Designing a minibinder against an Mss4-like protein

The surface our binder covers is an exposed strand and its neighbouring loops on an Mss4-like protein from Dictyosteliaceae, where hydrophobic side chains lie among charged ones.

The target sequence is: MENDNNNQQPQEEEPQLIEREIEGVTVLPPPFIQDPITNETTIIQKEEAEPAKETRNEEGFLLKTIHCRLCDCKILTPKNAKLVEKQITLINKKQSNTAEDLKYMWFLPDMFQFENIAFTKDVNSTHKYLSCAECEQEVIGIHYIGSKENYVAHDRIIYK

The starting binder, 87 residues long, is: MEEYYVLELFVTGDFFVIRKRLVDESELRELRSRAEYSRDPEESRELIEAFEELYENPGAGYRRRFIFYAPDEEEFEELLRRLREAL

In silico complex, binder last:
């Protein structure tokens, strides 16, 4: 009947008990975020070194393939993303109630240039967060709904 | 050997997903067997409607999956261009 649905790994409120080890019942992971940045959120300022020159050409366009740093799936291939400095605050899913101010972003104007990406539910009708669709463990970027612009944080990915 | 460029648009949990794959004929058959809709790029109206449905309301589309495919990169890039222009 159903194929692999029953061996999925859920992670929730307290049902994050056993997501990978529980057998036939799939507990869906909790919503990625609700109101991720509030006046109670601790914002971490990070000193970021400029990405290595080999990651881009003279015009700033990506030269290496971007992968998820946790599961190694391919996120972006070269050519259409451009390195920009843009201050963006991204939530930190692994440290409750924290976010990081980051400034080196890969700008991508066309969401259909992603190889593998997940968009969260809308946040206040302004944006969606981006994550690896394969593992969904980390926010790696942001998608603005009005402009359709996408930014992937240099600090949250790996190159190959 | 024949390879196919595949665009998957689907929902998992509350996430809307875009995924590209390069697959052979047997993999394409398997992907198509699991899809709610499976269309070549000449049906751009259905592609745009599928994207809008999943992008705007992913929670309503539990395990909905749309597969679009092309036998070569030029046709696949045209499919992607039509999606971009529809936005």
């Amino acid at each position: 009947m159903e194929n692999d649905n029953n061996n999925q790994q859920p992670q929730e409120e307290e049902p994050q008990l056993i997501e990978r080890e529980i057998e036939g019942v799939t507990v869906l992971p909790p919503p990625f975020i609700q109101d991720p940045i509030t006046n109670e959120t601790t914002i971490i300022q990070k000193e970021e070194a400029e990405p290595a020159k080999e990651t881009r050409n003279e015009e700033g366009f990506l030269l290496k393939t971007i992968h998820c740093r946790l599961c190694d799936c391919k996120i972006l291939t070269p050519k259409n993303a451009k390195l920009v400095e843009k201050q963006i605050t991204l939530i930190n899913k692994k440290q409750s109630n924290t976010a990081e101010d980051l400034k080196y972003m890969w700008f991508l104007p066309d969401m259909f240039q992603f190889e593998n990406i997940a968009f969260t539910k809308d946040v206040n009708s302004t944006h969606k967060y981006l994550s690896c669709a394969e593992c969904e463990q980390e926010v790696i970027g942001i998608h603005y709904i009005g402009s359709k612009e996408n930014y992937v944080a240099h600090d949250r990915i790996i190159y190959k | 050997m024949e390879e196919y460029y595949v665009l998957e648009l689907f929902v998992t949990g509350d996430f809307f997903v875009i995924r590209k794959r390069l697959v052979d004929e047997s993999e394409l058959r398997e992907l198509r067997s699991r899809a709610e809709y499976s269309r070549d790029p000449e049906e751009s109206r259905e592609l745009i409607e599928a994207f809008e449905e999943l992008y705007e309301n992913p929670g309503a589309g539990y395990r909905r999956r749309f597969i679009f495919y092309a036998p070569d990169e030029e046709e696949f890039e045209e499919l992607l261009r039509r999606l971009r222009e529809a936005l």

At the outset, the binder's second strand pairs with the target backbone at Glu115, Ile117 and Phe119, while its second and third helices reach the target's Met111 and Phe112. All structures and all shifts in binding discussed here come from computation, and none has been checked by measurement.

1. We begin with F15V, F16Q, Y69V and R81E, which together are predicted to be strongly deleterious. Binder position 15 trades a broad patch around the target's Ala118 for Met111. Gln16 keeps its backbone hydrogen bond to target Phe119 but no longer packs against it, a plausible cost of turning polar. Positions 69 and 81 stay outside the interface.

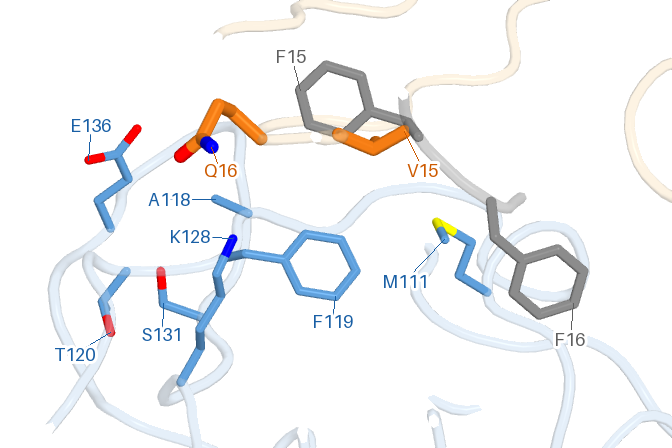
F15V and F16Q near target Met111, Ala118 and Phe119, with old side chains in gray, new ones in orange and target residues in blue. In every panel, a dashed line is a polar contact in that particular model; the description keeps to bonds found in a majority of the models.

2. The mutant with D14H, F16M, I18A and L83H is predicted to impair binding severely. His14 replaces the salt bridge to target Lys121 with a hydrogen bond, while Met16 and His83 keep their predecessors' partners. Ala18 is too short to reach target Met111, Phe112 and Phe119, and that lost packing probably contributes.

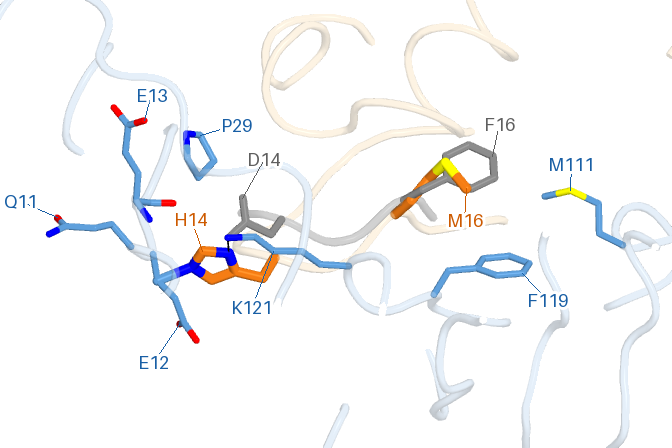
D14H and F16M near target Pro29, Phe119 and Lys121, with the old binder laid onto the new pose.

3. Combining I18V, L80I, L83I and R84I is predicted to be neutral. Val18 lets go of target Met111 and Phe119 but holds Phe112, which all three new isoleucines also touch. Extra packing on that ring may offset the losses, including the salt bridge from binder Arg84 to target Asp110. We keep the starting design.

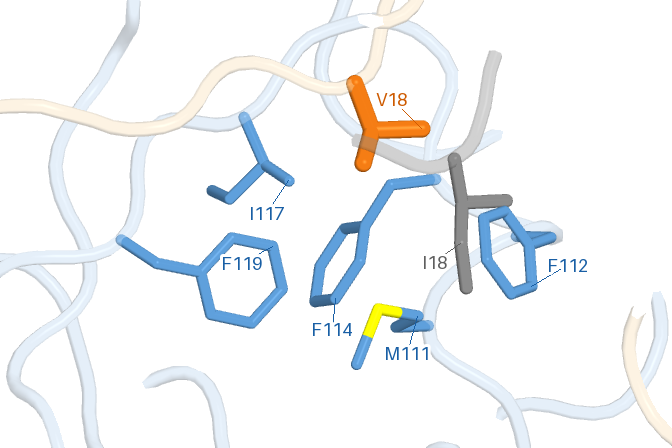
I18V beside target Met111, Phe112 and Phe119.

4. Next come D14E, R19L, K20L and Y55R, predicted to be highly deleterious. The complex cannot be modelled reliably, so we have no new contacts to inspect. Leucines cannot replace the salt bridges that binder Arg19 and Lys20 made to target Glu134 and Glu115, but we cannot single out a cause.

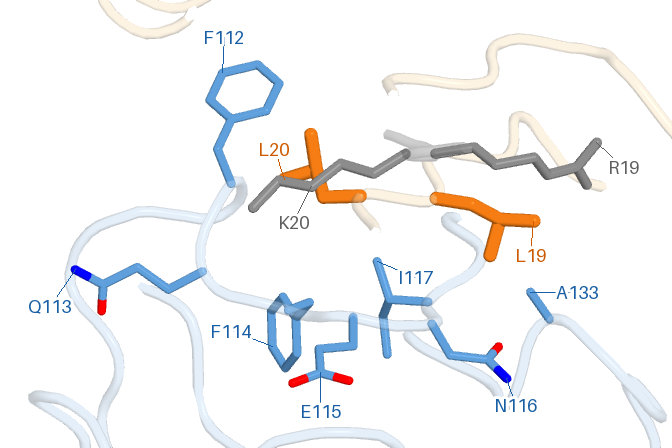
K20L and R19L near target Phe112, Glu115 and Asn116.

5. F51W, R63F and L83I are predicted to impair binding. Trp51 still meets target Met111 and Phe112, Ile83 stays on Phe112, and Phe63 finds target Ile22. However, the binder shifts, losing Asp14's salt bridge and some of Tyr55's contacts. The bulkier ring in its second helix may be responsible.

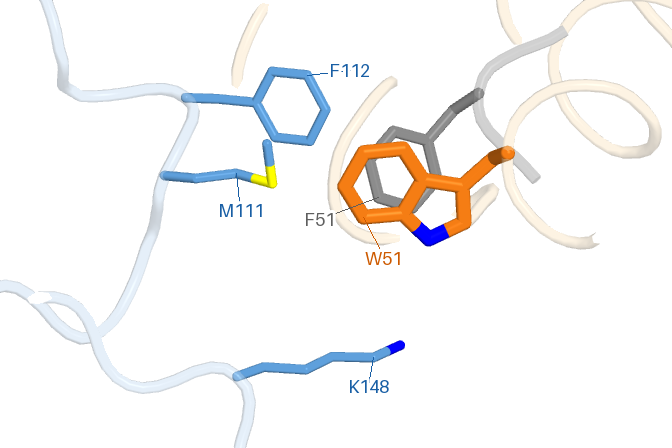
F51W beside target Met111 and Phe112, with the old binder laid onto the new pose.

6. With F15Y, I18F, R84P and L87P, the effect is predicted to be deleterious. Tyr15 gains a hydrogen bond to target Lys93, but Phe18 loses target Met111 and Phe119, and Pro87 leaves Phe112. Pro84 exchanges target Asp110 for Phe112 and, lacking a backbone amide hydrogen, may also unsettle the binder's last helix.

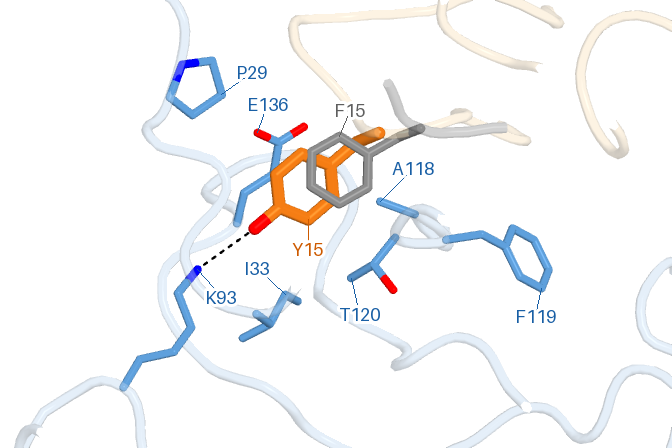
F15Y near target Lys93, Ala118, Thr120 and Glu136.

7. The changes F15I, K20A, F51M and R84K are predicted to impair binding. Ala20 preserves the strand pairing but loses the lysine's salt bridge to target Glu115 and its hydrogen bond to the Phe112 backbone. Ile15 retains only target Ala118, Met51 only Phe112, and Lys84 touches Asp110 without a salt bridge. These losses probably add up.

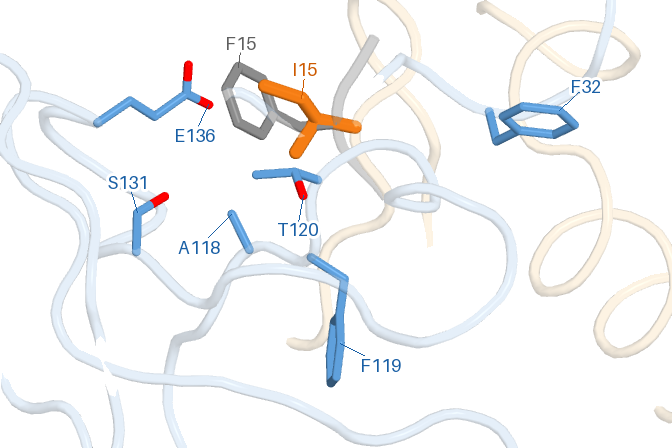
F15I near target Phe32, Ala118 and Thr120.

8. Together, R19Y, F51Y and Y55R are predicted to impair binding greatly. Tyr19 makes a hydrogen bond to target Glu134 in place of a salt bridge. Neither Tyr51 nor Arg55 keeps a stable contact, so the second helix loses its hold around target Met111. An arginine may be unwelcome where binder Tyr55 lay against target Lys128 and Lys148.

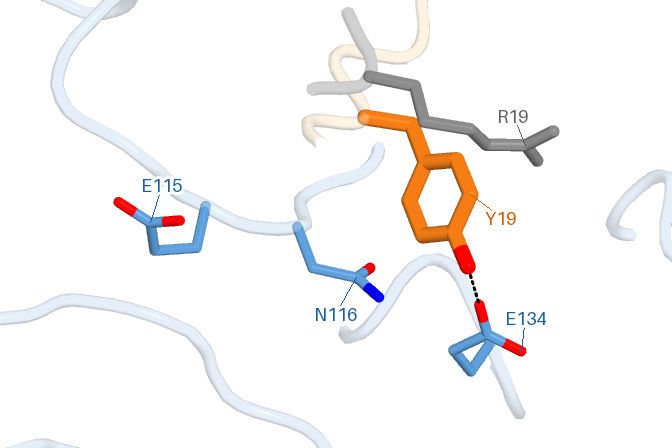
R19Y near target Asn116 and Glu134, with the old binder laid onto the new pose.

9. The mutant carrying V17L, R19H, L83Y and R84K is predicted to be strongly deleterious. Leu17 stays on target Ala118 and Ala133, and Lys84 keeps the salt bridge to Asp110. His19, though, offers target Glu134 only a hydrogen bond, and Tyr83 comes away from Phe112. Losing both a charge pair and hydrophobic packing could explain the result.

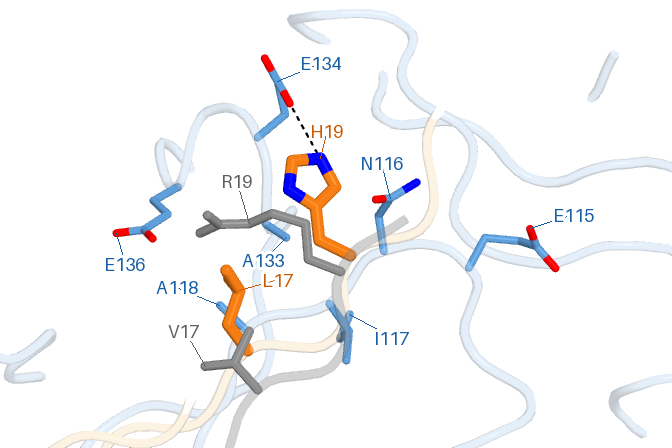
R19H and V17L near target Asn116, Ala118, Ala133 and Glu134, with the old binder laid onto the new pose.

10. For F15Y, R19K and R84D, the effect is predicted to be neutral. Lys19 conserves the salt bridge to target Glu134 and adds packing on Ala133. Tyr15 touches only target Thr120, and Asp84 puts a negative charge beside target Asp110. This suggests that the original contacts at binder positions 15 and 84 are dispensable, although we carry nothing forward.

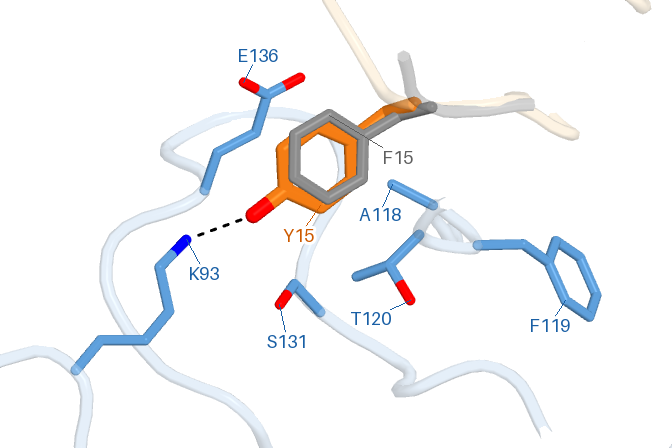
F15Y near target Ala118 and Thr120, with the old binder laid onto the new pose.

11. D14E, F51Y, Y55L and L80I are predicted to impair binding sharply. Glu14 keeps its charge yet meets target Lys121 only through the backbone. Tyr51 loses target Met111, and Ile80 still just grazes Phe112. Leu55 makes no lasting contact, suggesting that hydrophobicity alone cannot replace a tyrosine that hydrogen-bonded to target His143.

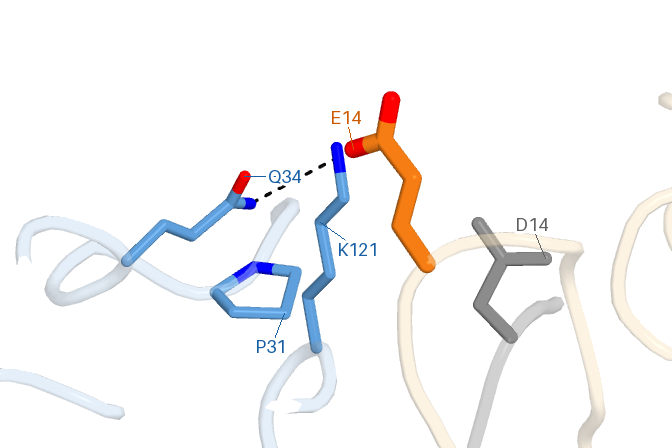
D14E near target Pro31 and Lys121.

12. The set F15I, F16L, R84K and L87V is predicted to be neutral. Ile15 moves to target Lys121, and the salt bridges from binder positions 14 and 84 disappear. Perhaps in compensation, Leu16 packs against both target Met111 and Phe119, while Val87 holds Phe112 and adds a backbone hydrogen bond to Lys148. The starting design remains our reference.

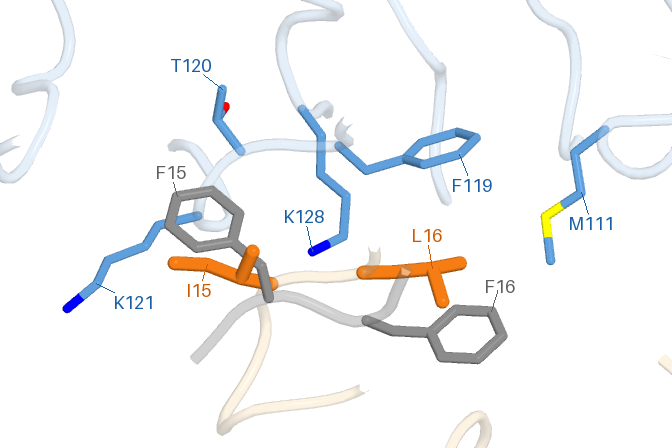
F15I and F16L near target Met111, Phe119 and Lys121, with the old binder laid onto the new pose.

13. R19Y, K20R and Y55D are predicted to be deleterious. Tyr19 cannot form a salt bridge with target Glu134, and Arg20, although positive, gives up the one to Glu115 while reaching Gln113. Asp55 leaves the tyrosine's site and sits near target Asp122, where like charges may repel.

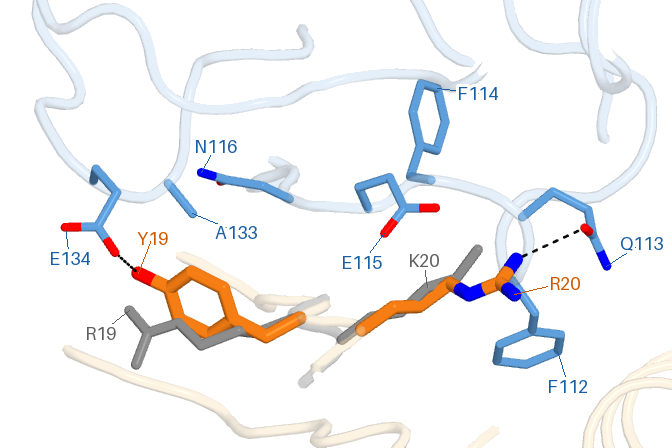
K20R and R19Y near target Gln113, Glu115 and Glu134, with the old binder laid onto the new pose.

14. E77Q, R84H and L87V are predicted to improve binding. Gln77 sheds a negative charge and brushes target Gln113, while His84 swaps the salt bridge to target Asp110 for a hydrogen bond. Val87 again combines packing on target Phe112 with a backbone bond to Lys148. The binder's last helix may sit better, though no single change can be credited. This becomes the best design so far.

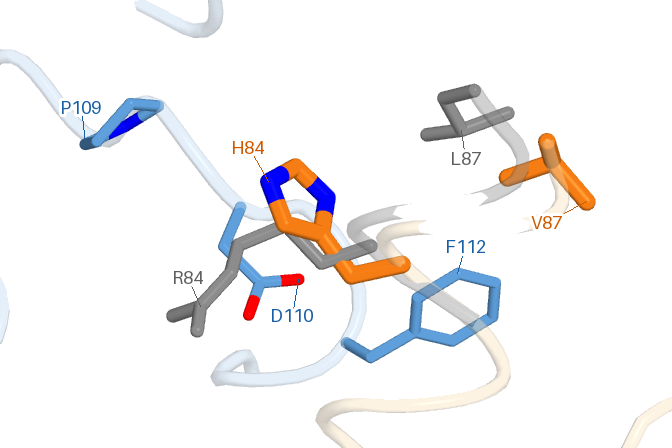
R84H and L87V near target Asp110 and Phe112, with the old binder laid onto the new pose.

15. Adding A60E, Y62E and R63V to the best design so far is predicted to impair binding. Glu60 stays clear of the target, and Val63 only skims target Thr26 and Val27. Glu62 loses the tyrosine's packing on target Glu23 and Gly24, and extra negative charge may suit this acidic stretch poorly.

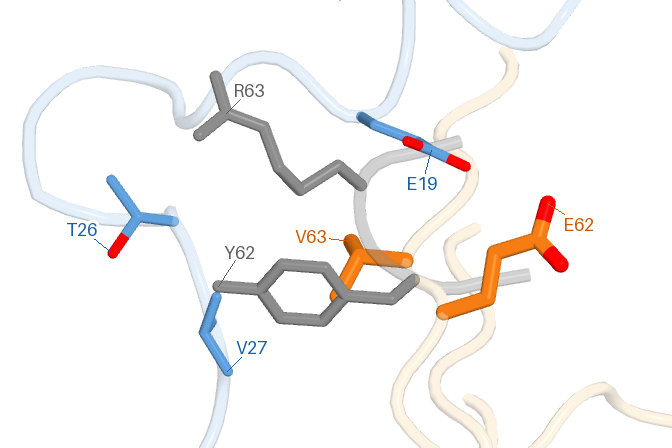
Y62E and R63V near target Glu19, Thr26 and Val27, with the old binder laid onto the new pose.

16. On the same background, R19Y, A60I and L80V are predicted to be deleterious. Val80 packs against target Phe112, and Ile60 finds no partner. Tyr19 bonds to the backbone of target Ala133 but forfeits the salt bridge to Glu134, a likely cost given that every tyrosine tried here lacks it.

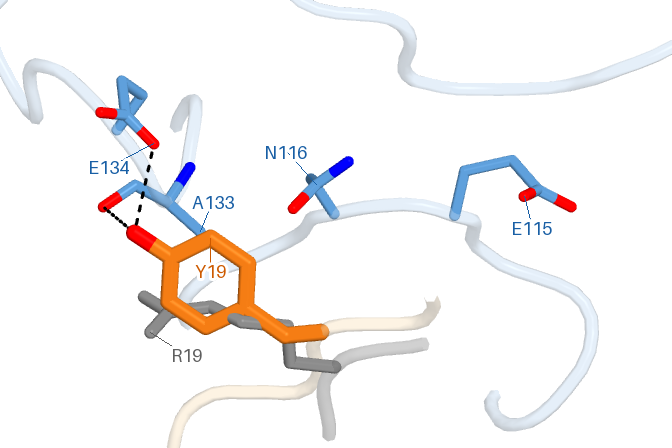
R19Y near target Asn116, Ala133 and Glu134, with the old binder laid onto the new pose.

17. F15V, E36F, G59I and R63V are predicted to be beneficial against the best design so far. Val15 keeps target Thr120 and trades Ala118 and Glu136 for Lys121. Phe36 and Ile59 make no firm contact, and Val63 merely grazes target Arg20. As the binder shifts, its Leu9 reaches target Phe112, but other contacts go, leaving the gain largely unexplained. F15V and R63V also appeared in poorer mutants, so context seems to matter. We keep all four changes.

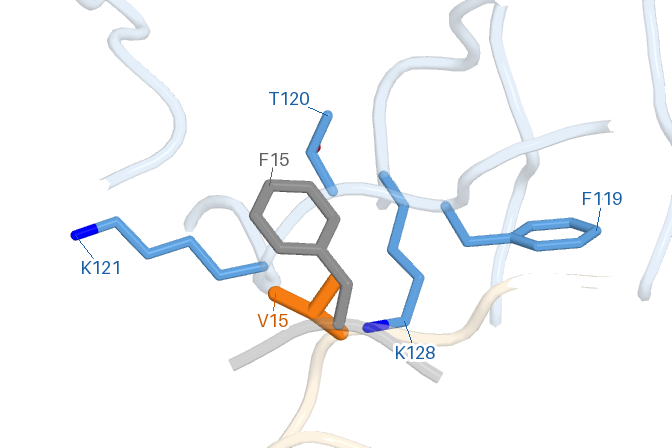
F15V near target Thr120 and Lys121, with the old binder laid onto the new pose.

That mutant is the best design overall, carrying F15V, E36F, G59I, R63V, E77Q, R84H and L87V. Its interface is modelled with confidence, and it is predicted to bind better than the starting design.

Its sequence is: MEEYYVLELFVTGDVFVIRKRLVDESELRELRSRAFYSRDPEESRELIEAFEELYENPIAGYVRRFIFYAPDEEEFQELLRRLHEAV

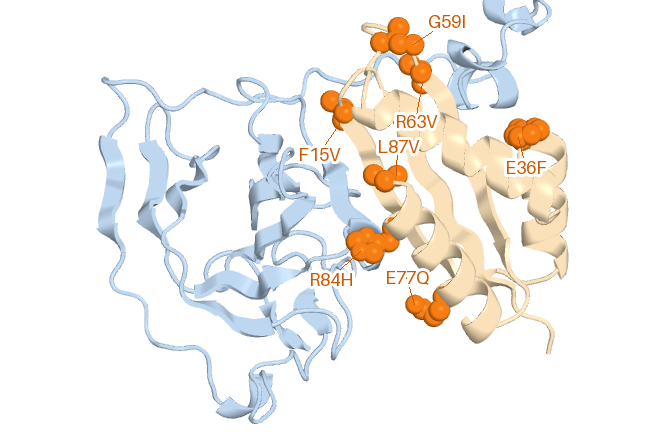
The whole final complex, with the target in pale blue, the binder in pale orange and side chains that differ from the start as orange spheres.

So what does this target want? Because changes always came in groups, the lessons for single positions are inferences. The predictions favor a binder strand paired with target Glu115, Ile117 and Phe119, with phenylalanine or leucine at binder position 16 and a branched aliphatic side chain at 18. They favor a positive charge at 19, facing target Glu134, and lysine at 20, facing Glu115.

They also favor surrounding target Phe112 with hydrophobic side chains: the binder's Leu9, Ile18, Phe51, Leu80, Leu83 and Val87. Binder Tyr55 is best kept against target His143 and Lys148, and Asp14 beside Lys121, since every mutant replacing either is predicted to impair binding. Binder positions 15 and 84 are more forgiving, with valine and histidine in the best design.

The predictions argue against alanine or phenylalanine at binder position 18, uncharged residues at 19 and 20, replacing Phe51, polar rings at 83, prolines near the C-terminus and added acids in the loop at 60 and 62.